Q: The target is a tetratricopeptide repeat protein.

Target sequence: MIAWDDITAAIGLALSGEGERGAQRLRGLWEQTRDPDHAQRCVLAHYLADLEAELDDEVAWDERALAEYPHVRDEDLAPVGIASAAGLAPSLHLNLGDGYLRQGQTREAQAQLDAGLASADALPDDGYGAMIRQGLLRLADRVAEVTGT

Starting minibinder: MIYEIPLKEEILRVLREIESLKKYPVGDNEDGKYVAFATIYDDDGREFTAAVIYIIDEDGNEEIVGLRVAI

Predicted complex (target, then binder):
């Protein structure tokens, strides 16, 4: 089992401006995970999506994060300071919806937007929650522009 | 998504007062670069967890050189 401290260090490396090094480290950690490591896989995939240069690879990571998400428990996230698994869903849907829209997959983007908005009540009442809500509103505007709605 | 936050003096004062942050070395630590995760507040008082980038020189002096948020 990989240590959460190794994941946190790799995220920190990426956020320090060493995106390619951080991505390589996170990919290595992903390869060390096993099937029951749902929380670790969700978090790794979420950050790897942010670091991919190719849109299709970004979307694939966002899909993997969302696929792991239903199995993530609150206690699994305590080591990384995330208070509630429910609060992650809107961000995962926002990211995947954004990716789908950039791929031209407008119906799929709309579905993720709807799911993100439906889960937004779980967002914390802080800056993270505010940023995700704003992101969902901006995604809604972008989807409406494309669909002529 | 990764956002860079401007290094405002009010934020820097708060960050300098935190003494127990766990700092992770960046890469092989060739340039004394470290990252830690800390709580910051925006102009509206909203709370964020941010990655704080430090340079620590040979004498142990710490300088904050960057501030980023991922969502």
């Amino acid at each position: 089992m990989i240590a959460w401290d190794d994941i946190t260090a790799a995220i920190g490396l990426a956020l320090s401006g060493e995106g390619e090094r951080g991505a390589q480290r996170l990919r290595g950690l992903w390869e060390q995970t096993r099937d029951p490591d749902h929380a670790q896989r969700c978090v790794l995939a979420h950050y790897l999506a942010d670091l991919e240069a190719e849109l299709d690879d970004e979307v694939a990571w966002d899909e993997r994060a969302l696929a792991e998400y239903p199995h993530v428990r609150d206690e699994d996230l305590a080591p990384v300071g995330i208070a509630s698994a429910a609060g992650l869903a809107p961000s995962l849907h926002l990211n995947l919806g954004d990716g789908y829209l950039r791929q031209g997959q407008t119906r799929e983007a709309q579905a993720q937007l709807d799911a993100g908005l439906a889960s937004a009540d779980a967002l914390p009442d802080d800056g993270y929650g505010a940023m995700i809500r704003q992101g969902l509103l901006r995604l809604a505007d972008r989807v409406a522009e494309v669909t002529g709605t | 998504m990764i956002y860079e936050i401007p290094l405002k003096e009010e934020i820097l004062r708060v960050l300098r007062e935190i003494e127990s942050l766990k700092k992770y070395p960046v890469g092989d630590n060739e340039d004394g670069k470290y990252v830690a995760f800390a709580t910051i507040y925006d102009d509206d008082g909203r709370e964020f967890t941010a990655a704080v980038i430090y340079i620590i020189d040979e004498d142990g002096n710490e300088e904050i050189v960057g501030l980023r948020v991922a969502i």

A: All structures and binding outcomes here are model predictions, so experiments might show something different.

Q: What happens with binder changes V35K and E47D? V35 rests against target G12, and E47 shares a backbone hydrogen bond with target G127.

A: Predicted affinity decreases sharply, and the start remains the incumbent. The model cannot place this mutant reliably. A charged lysine may fit poorly against G12, but neither change is tested alone.

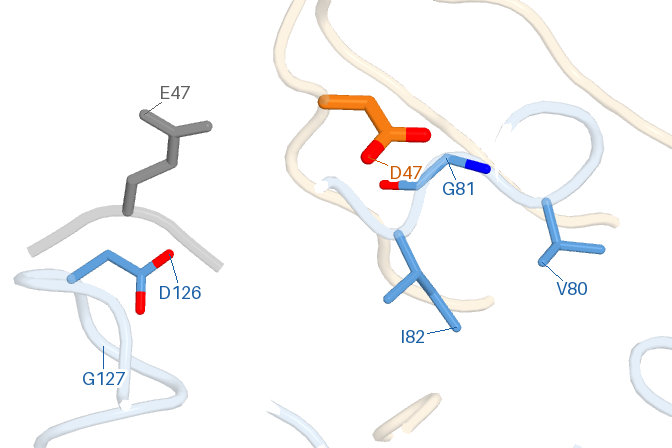
E47D laid onto the earlier pose, with the old side chain gray, the new one orange and target residues, including D126 and G127, blue. In every panel, a dashed line is a polar contact in that particular model; a bond that most other predictions lack is treated as absent in the text.

Q: And I2R with I53N? These isoleucines touch target L15 and S16, respectively.

A: The mutant is far less likely to bind, by the model, and its position is uncertain. Polar replacements probably take away useful hydrophobic cover from that target helix.

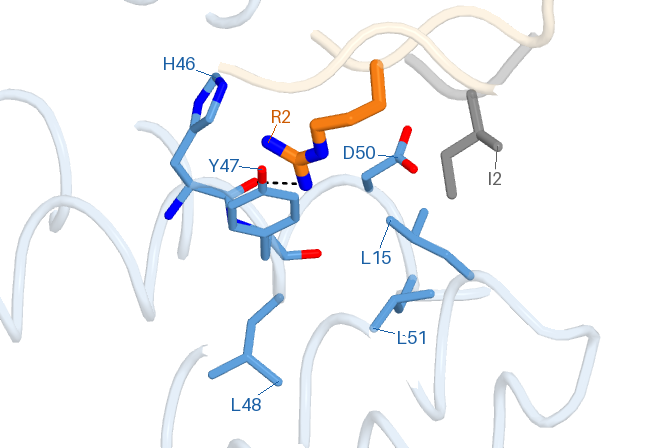
I2R near target L15, Y47, D50 and L51.

Q: What about Y3H, K22E and E30Q? Y3 contacts target M131, K22 forms a salt bridge with target D5, and E30 has no lasting partner.

A: Together they rank far worse, with no dependable bound structure. Glutamate at 22 could repel D5, although the other changes may contribute.

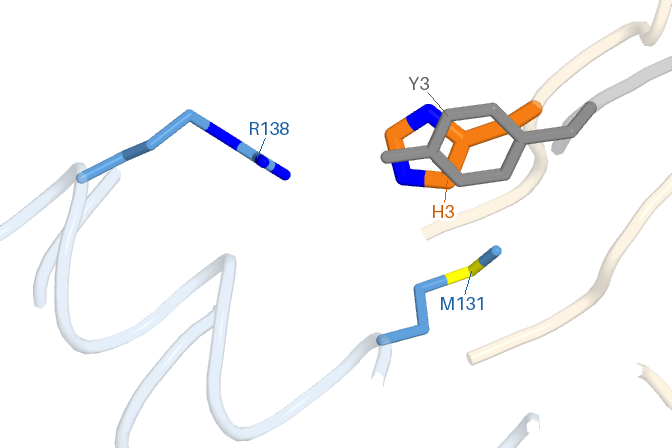
Y3H with target M131 and R138.

Q: How do M1V, K22F and Y24W fare? M1's backbone hydrogen-bonds to target D50, and K22 pairs with target D5. Y24 hydrogen-bonds to D5 and also lies against target T8 and A9.

A: These loop changes are predicted to impair binding severely. The new contacts are unresolved, but removing both the charge and the hydroxyl facing D5 is a plausible cause.

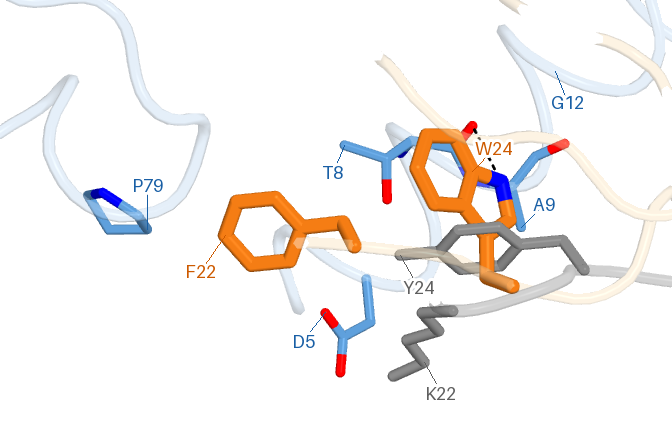
Y24W and K22F near target D5, T8 and A9.

Q: What of K22L and I71L? Besides K22's salt bridge, this involves the terminal I71, which nestles against target Y128, M131 and I132.

A: The mutant ranks worse, so the start is still the incumbent. No trustworthy complex emerges. Leucine cannot keep the salt bridge, which may explain some of the loss.

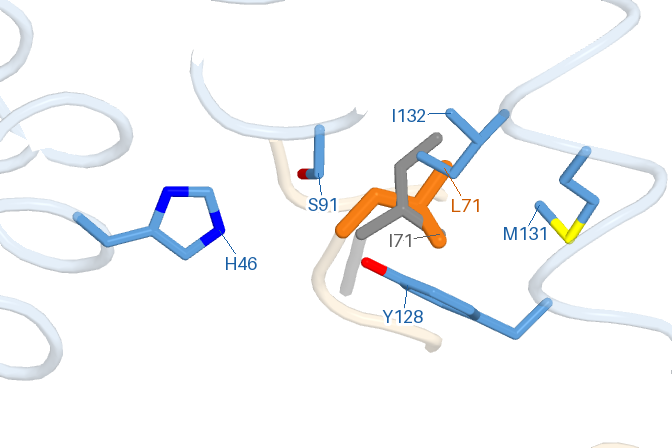
I71L with target Y128, M131 and I132.

Q: And F37S alone? F37, on the binder's second strand, covers target T8, I11 and G12.

A: Predicted affinity decreases steeply, and the binder has no clear placement. Glycine lacks a side chain, so G12 probably leaves a hollow that phenylalanine fills and a small, polar serine cannot.

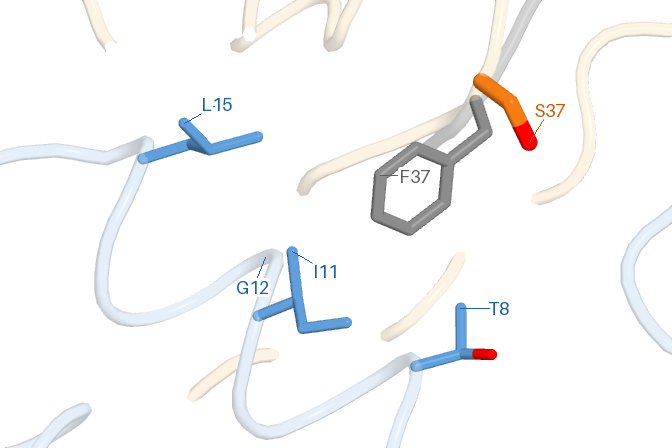
F37S facing target T8, I11, G12 and L15.

Q: What does A70K do? A70, on the binder's fourth strand, touches target L15 and Y47.

A: It is predicted to improve binding greatly, and this mutant becomes the incumbent. K70 lies along target H46 and Y47, hydrogen-bonds to H46's backbone and forms a salt bridge with target D50. Lysine's length and charge seem well matched to this site. Binder M1 also gains contacts with target L94 and N95, and binder I2 with D50, while binder Y3 leaves target M131.

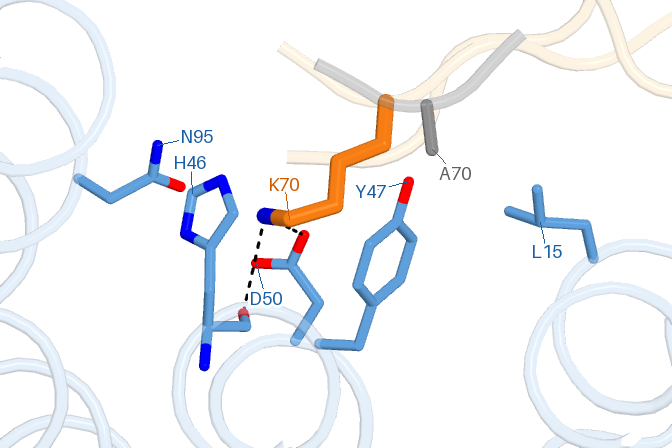
A70K among target L15, H46, Y47 and D50.

Q: What about D28K, I53T and G66S? D28 grazes target R21, I53 sits against target S16, and G66 has no regular target contact.

A: The mutant is predicted to bind more weakly and is set aside. K28 only brushes target L13, and T53 hardly reaches S16. Binder N29 and E30 meet target E18, but the K22 salt bridge disappears and binder V26 shifts from S16 to target A9. Both the rearranged loop and the smaller threonine could matter.

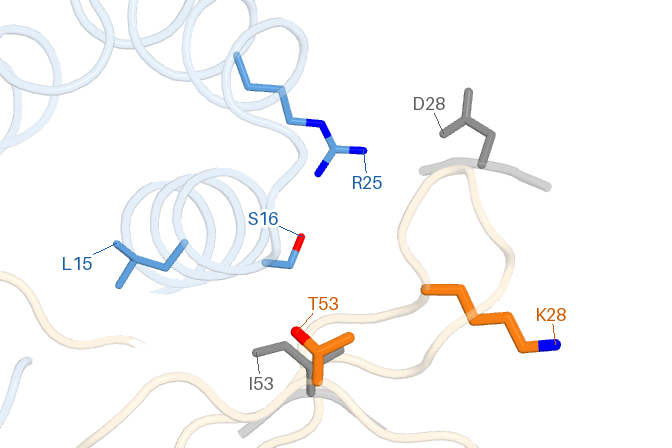
I53T and D28K with target L15, S16 and R25.

Q: And K22A by itself, at the lysine paired with target D5?

A: It ranks worse than the incumbent. Alanine makes no lasting target contact, binder Y24 loses its hydrogen bond to D5, and binder D31 comes near the like-charged target E18. The salt bridge probably helps hold this loop in place.

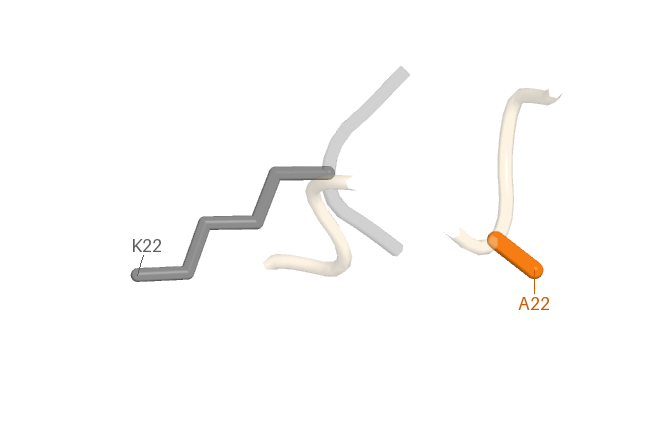
K22A with the old binder laid onto the new pose and no target residue close enough to draw.

Q: How about Y3L, V35A and R68L? Y3 skims target R138, V35 touches target G12, and R68 hydrogen-bonds to the backbone of target L15 and S16.

A: By the model, binding becomes much less likely, with no reliable arrangement of the two proteins. Leucine cannot make arginine's side-chain hydrogen bonds and alanine covers less surface than valine, so several losses may add up.

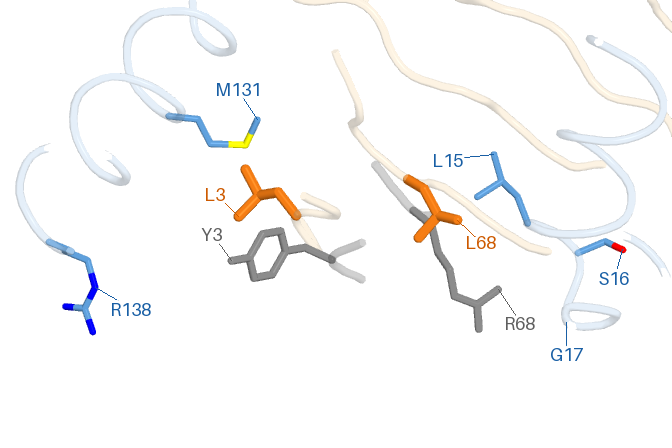
R68L and Y3L with target L15, S16, M131 and R138.

Q: What happens with V14L, I64V and G66S? V14 is in the binder's helix, the others are on its fourth strand, and none steadily touches the target.

A: Predicted affinity increases, and all three join A70K in the incumbent. The new residues make no steady target contact either, though binder V35 now reaches target S16. The contacts do not really explain the gain; altered packing within the binder is one possibility.

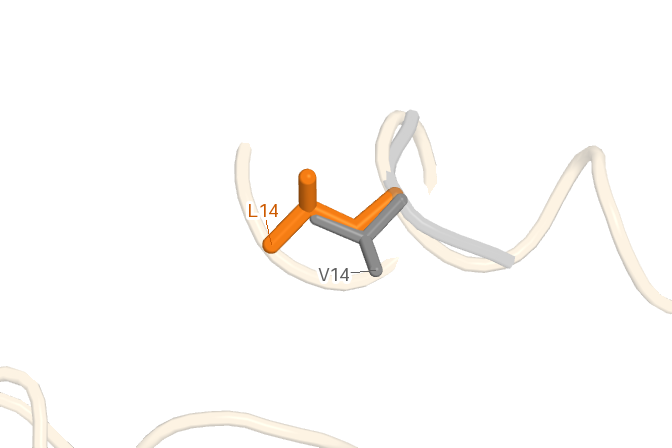
V14L, with no target residue near enough to appear.

Q: And K70E? K70 engages target H46, Y47 and D50.

A: This mutant is predicted to bind far more weakly. Glutamate still touches all three and hydrogen-bonds to H46, but sets a negative charge beside D50. Backbone hydrogen bonds from binder M1 to target N95 and binder I71 to target S91 also vanish. Exchanging attraction for repulsion is the likely cause.

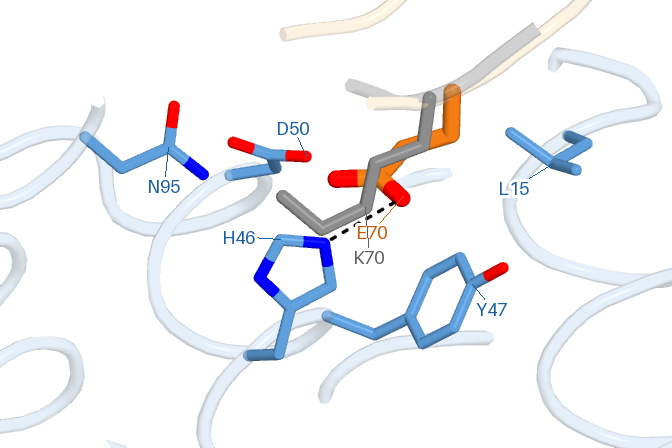
K70E beside target H46, Y47 and D50.

Q: What of M1L, I2Y and R68H? M1 contacts target D50, L94, N95 and D98, I2 touches target L15 and D50, and R68 hydrogen-bonds to L15's backbone.

A: They rank far worse, and the model leaves the complex unresolved. The binder's N-terminus may not accommodate these shapes, or histidine may be too short to replace arginine.

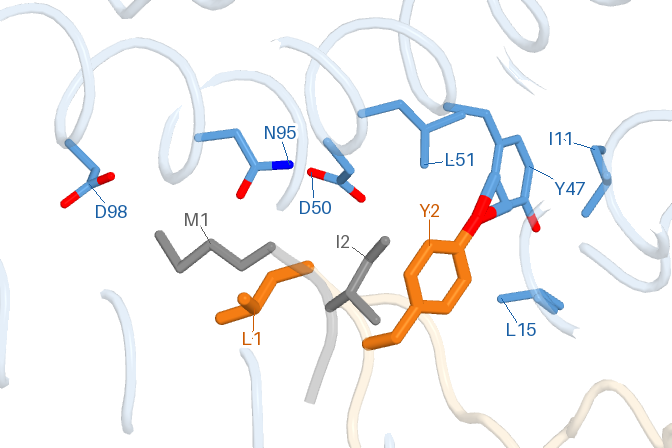
M1L and I2Y near target L15, D50, N95 and D98.

Q: How do F37L, F48I and K70Q compare? F37 covers the patch around target G12, F48 lies on target G127, Y128 and M131, and K70 pairs with target D50.

A: Predicted affinity decreases greatly, and no placement is convincing. Glutamine forfeits the salt bridge while two packing residues shrink, so the blame cannot be pinned on one change.

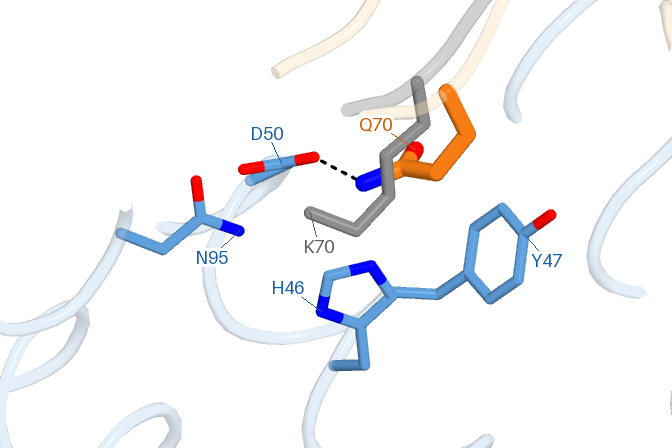
K70Q with target H46, Y47, D50 and N95.

Q: And K70S with I71L? K70 bridges to target D50, while I71 touches target M131 and I132 and makes backbone hydrogen bonds to target S91 and N95.

A: The pair is predicted to impair binding. S70 touches target Y47 and hydrogen-bonds to D50. L71 keeps its packing and adds target Y128, but its backbone trades N95 for target H46; binder M1 also loses its bond to N95. A neutral hydrogen bond probably replaces the salt bridge only partly.

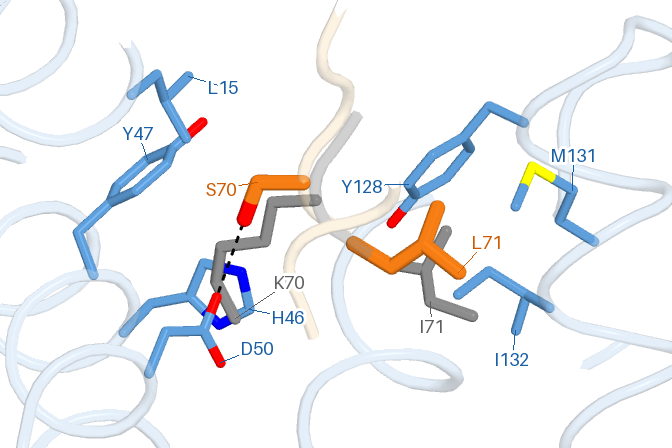
I71L and K70S with target Y47, D50, M131 and I132.

Q: What about I2N alone? I2, on the binder's first strand, rests on target L15 and D50.

A: It ranks far worse. Asparagine finds no consistent partner, and neighbouring M1 loses contacts with target L94, N95 and D98. Isoleucine's hydrophobic packing appears to seat the whole N-terminus.

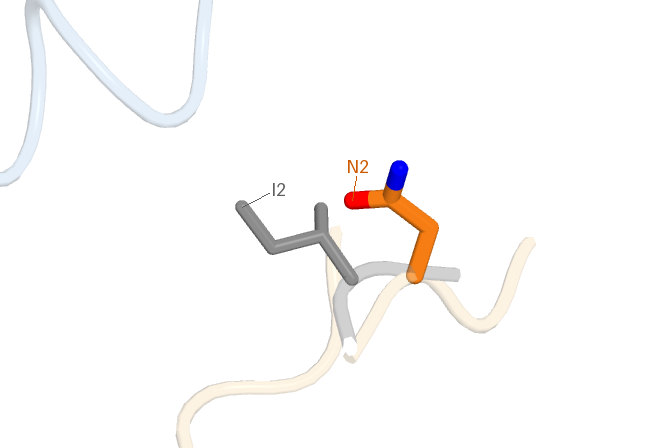
I2N with the old binder overlaid on the new pose and no target residue within drawing range.

Q: What do R46Q and F48L do? On the binder's third strand, R46 touches target D126 and A130, and F48 touches target G127, Y128 and M131.

A: The mutant is predicted to bind more tightly and becomes the incumbent. Q46 keeps only D126, while L48 retains phenylalanine's partners. An aromatic ring seems unnecessary here, but the contacts reveal neither why the pair helps nor which change is responsible.

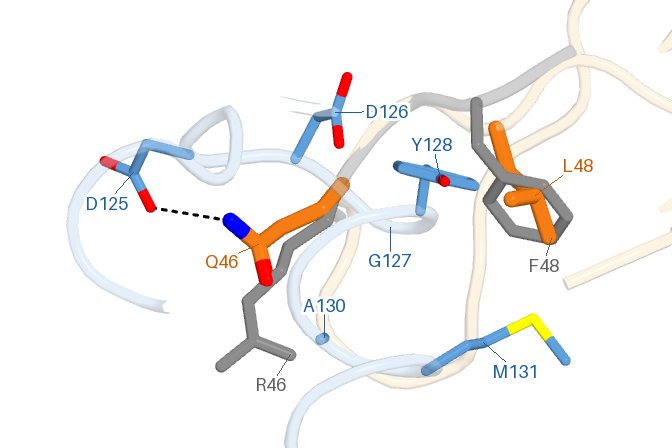
F48L and R46Q beside target D126, G127, Y128 and M131.

Q: And D42Y, Q46L and R68E? D42 lightly brushes target G127, Q46 touches target D126, and R68 hydrogen-bonds to the backbone of target L15.

A: This mutant is much less likely to bind, by the model, so the incumbent stays. Y42 grazes G127 and target M131, and L46 contacts D126 and G127. E68 touches L15 without the hydrogen bond, while binder V35 and F37 lose target S16 and G12, respectively. Glutamate cannot donate to a backbone carbonyl, which may loosen the hold on that helix.

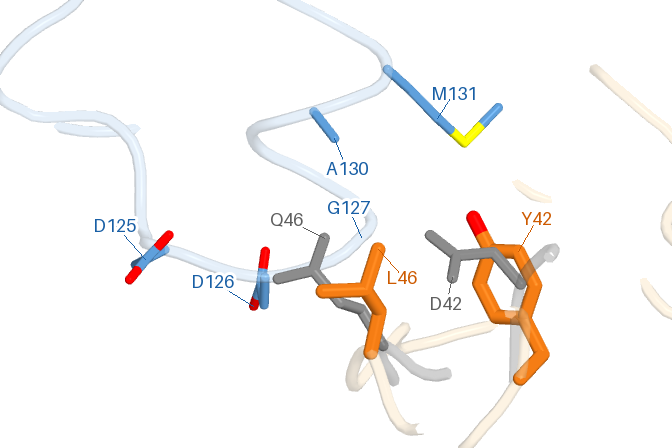
Q46L and D42Y near target D126, G127 and M131.

Q: Which design ranks best overall?

A: The one carrying V14L, R46Q, F48L, I64V, G66S and A70K. It ranks far better than the start, and its interface is predicted with confidence.

Its sequence: MIYEIPLKEEILRLLREIESLKKYPVGDNEDGKYVAFATIYDDDGQELTAAVIYIIDEDGNEEVVSLRVKI

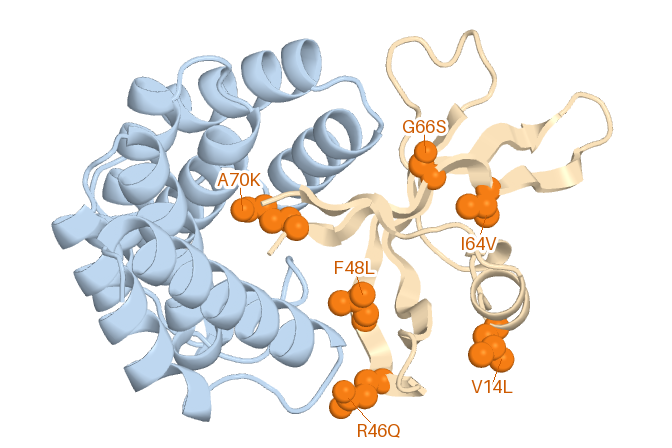
The final complex, with the target pale blue, the binder pale orange and side chains that differ from the start as orange spheres.

Q: What does this target want from a binder?

A: Single changes give the clearest guidance. The predictions favor lysine at binder positions 70 and 22, opposite target D50 and D5. They also favor hydrophobic isoleucine at 2 against target L15, and bulky phenylalanine at 37 over target T8, I11 and G12.

Combined changes give more tentative support for keeping binder M1 and I71 at the ends, Y24 and R68 as hydrogen-bond donors, and V35 and I53 as nonpolar cover for the target helix bearing G12 and S16. Leucine at 48, alongside glutamine at 46, suits the patch around target G127, and positions away from the interface can also matter.

The predictions disfavor a negative charge facing target D50, removing the positive charge facing target D5, and putting small polar side chains at binder positions 2 or 37.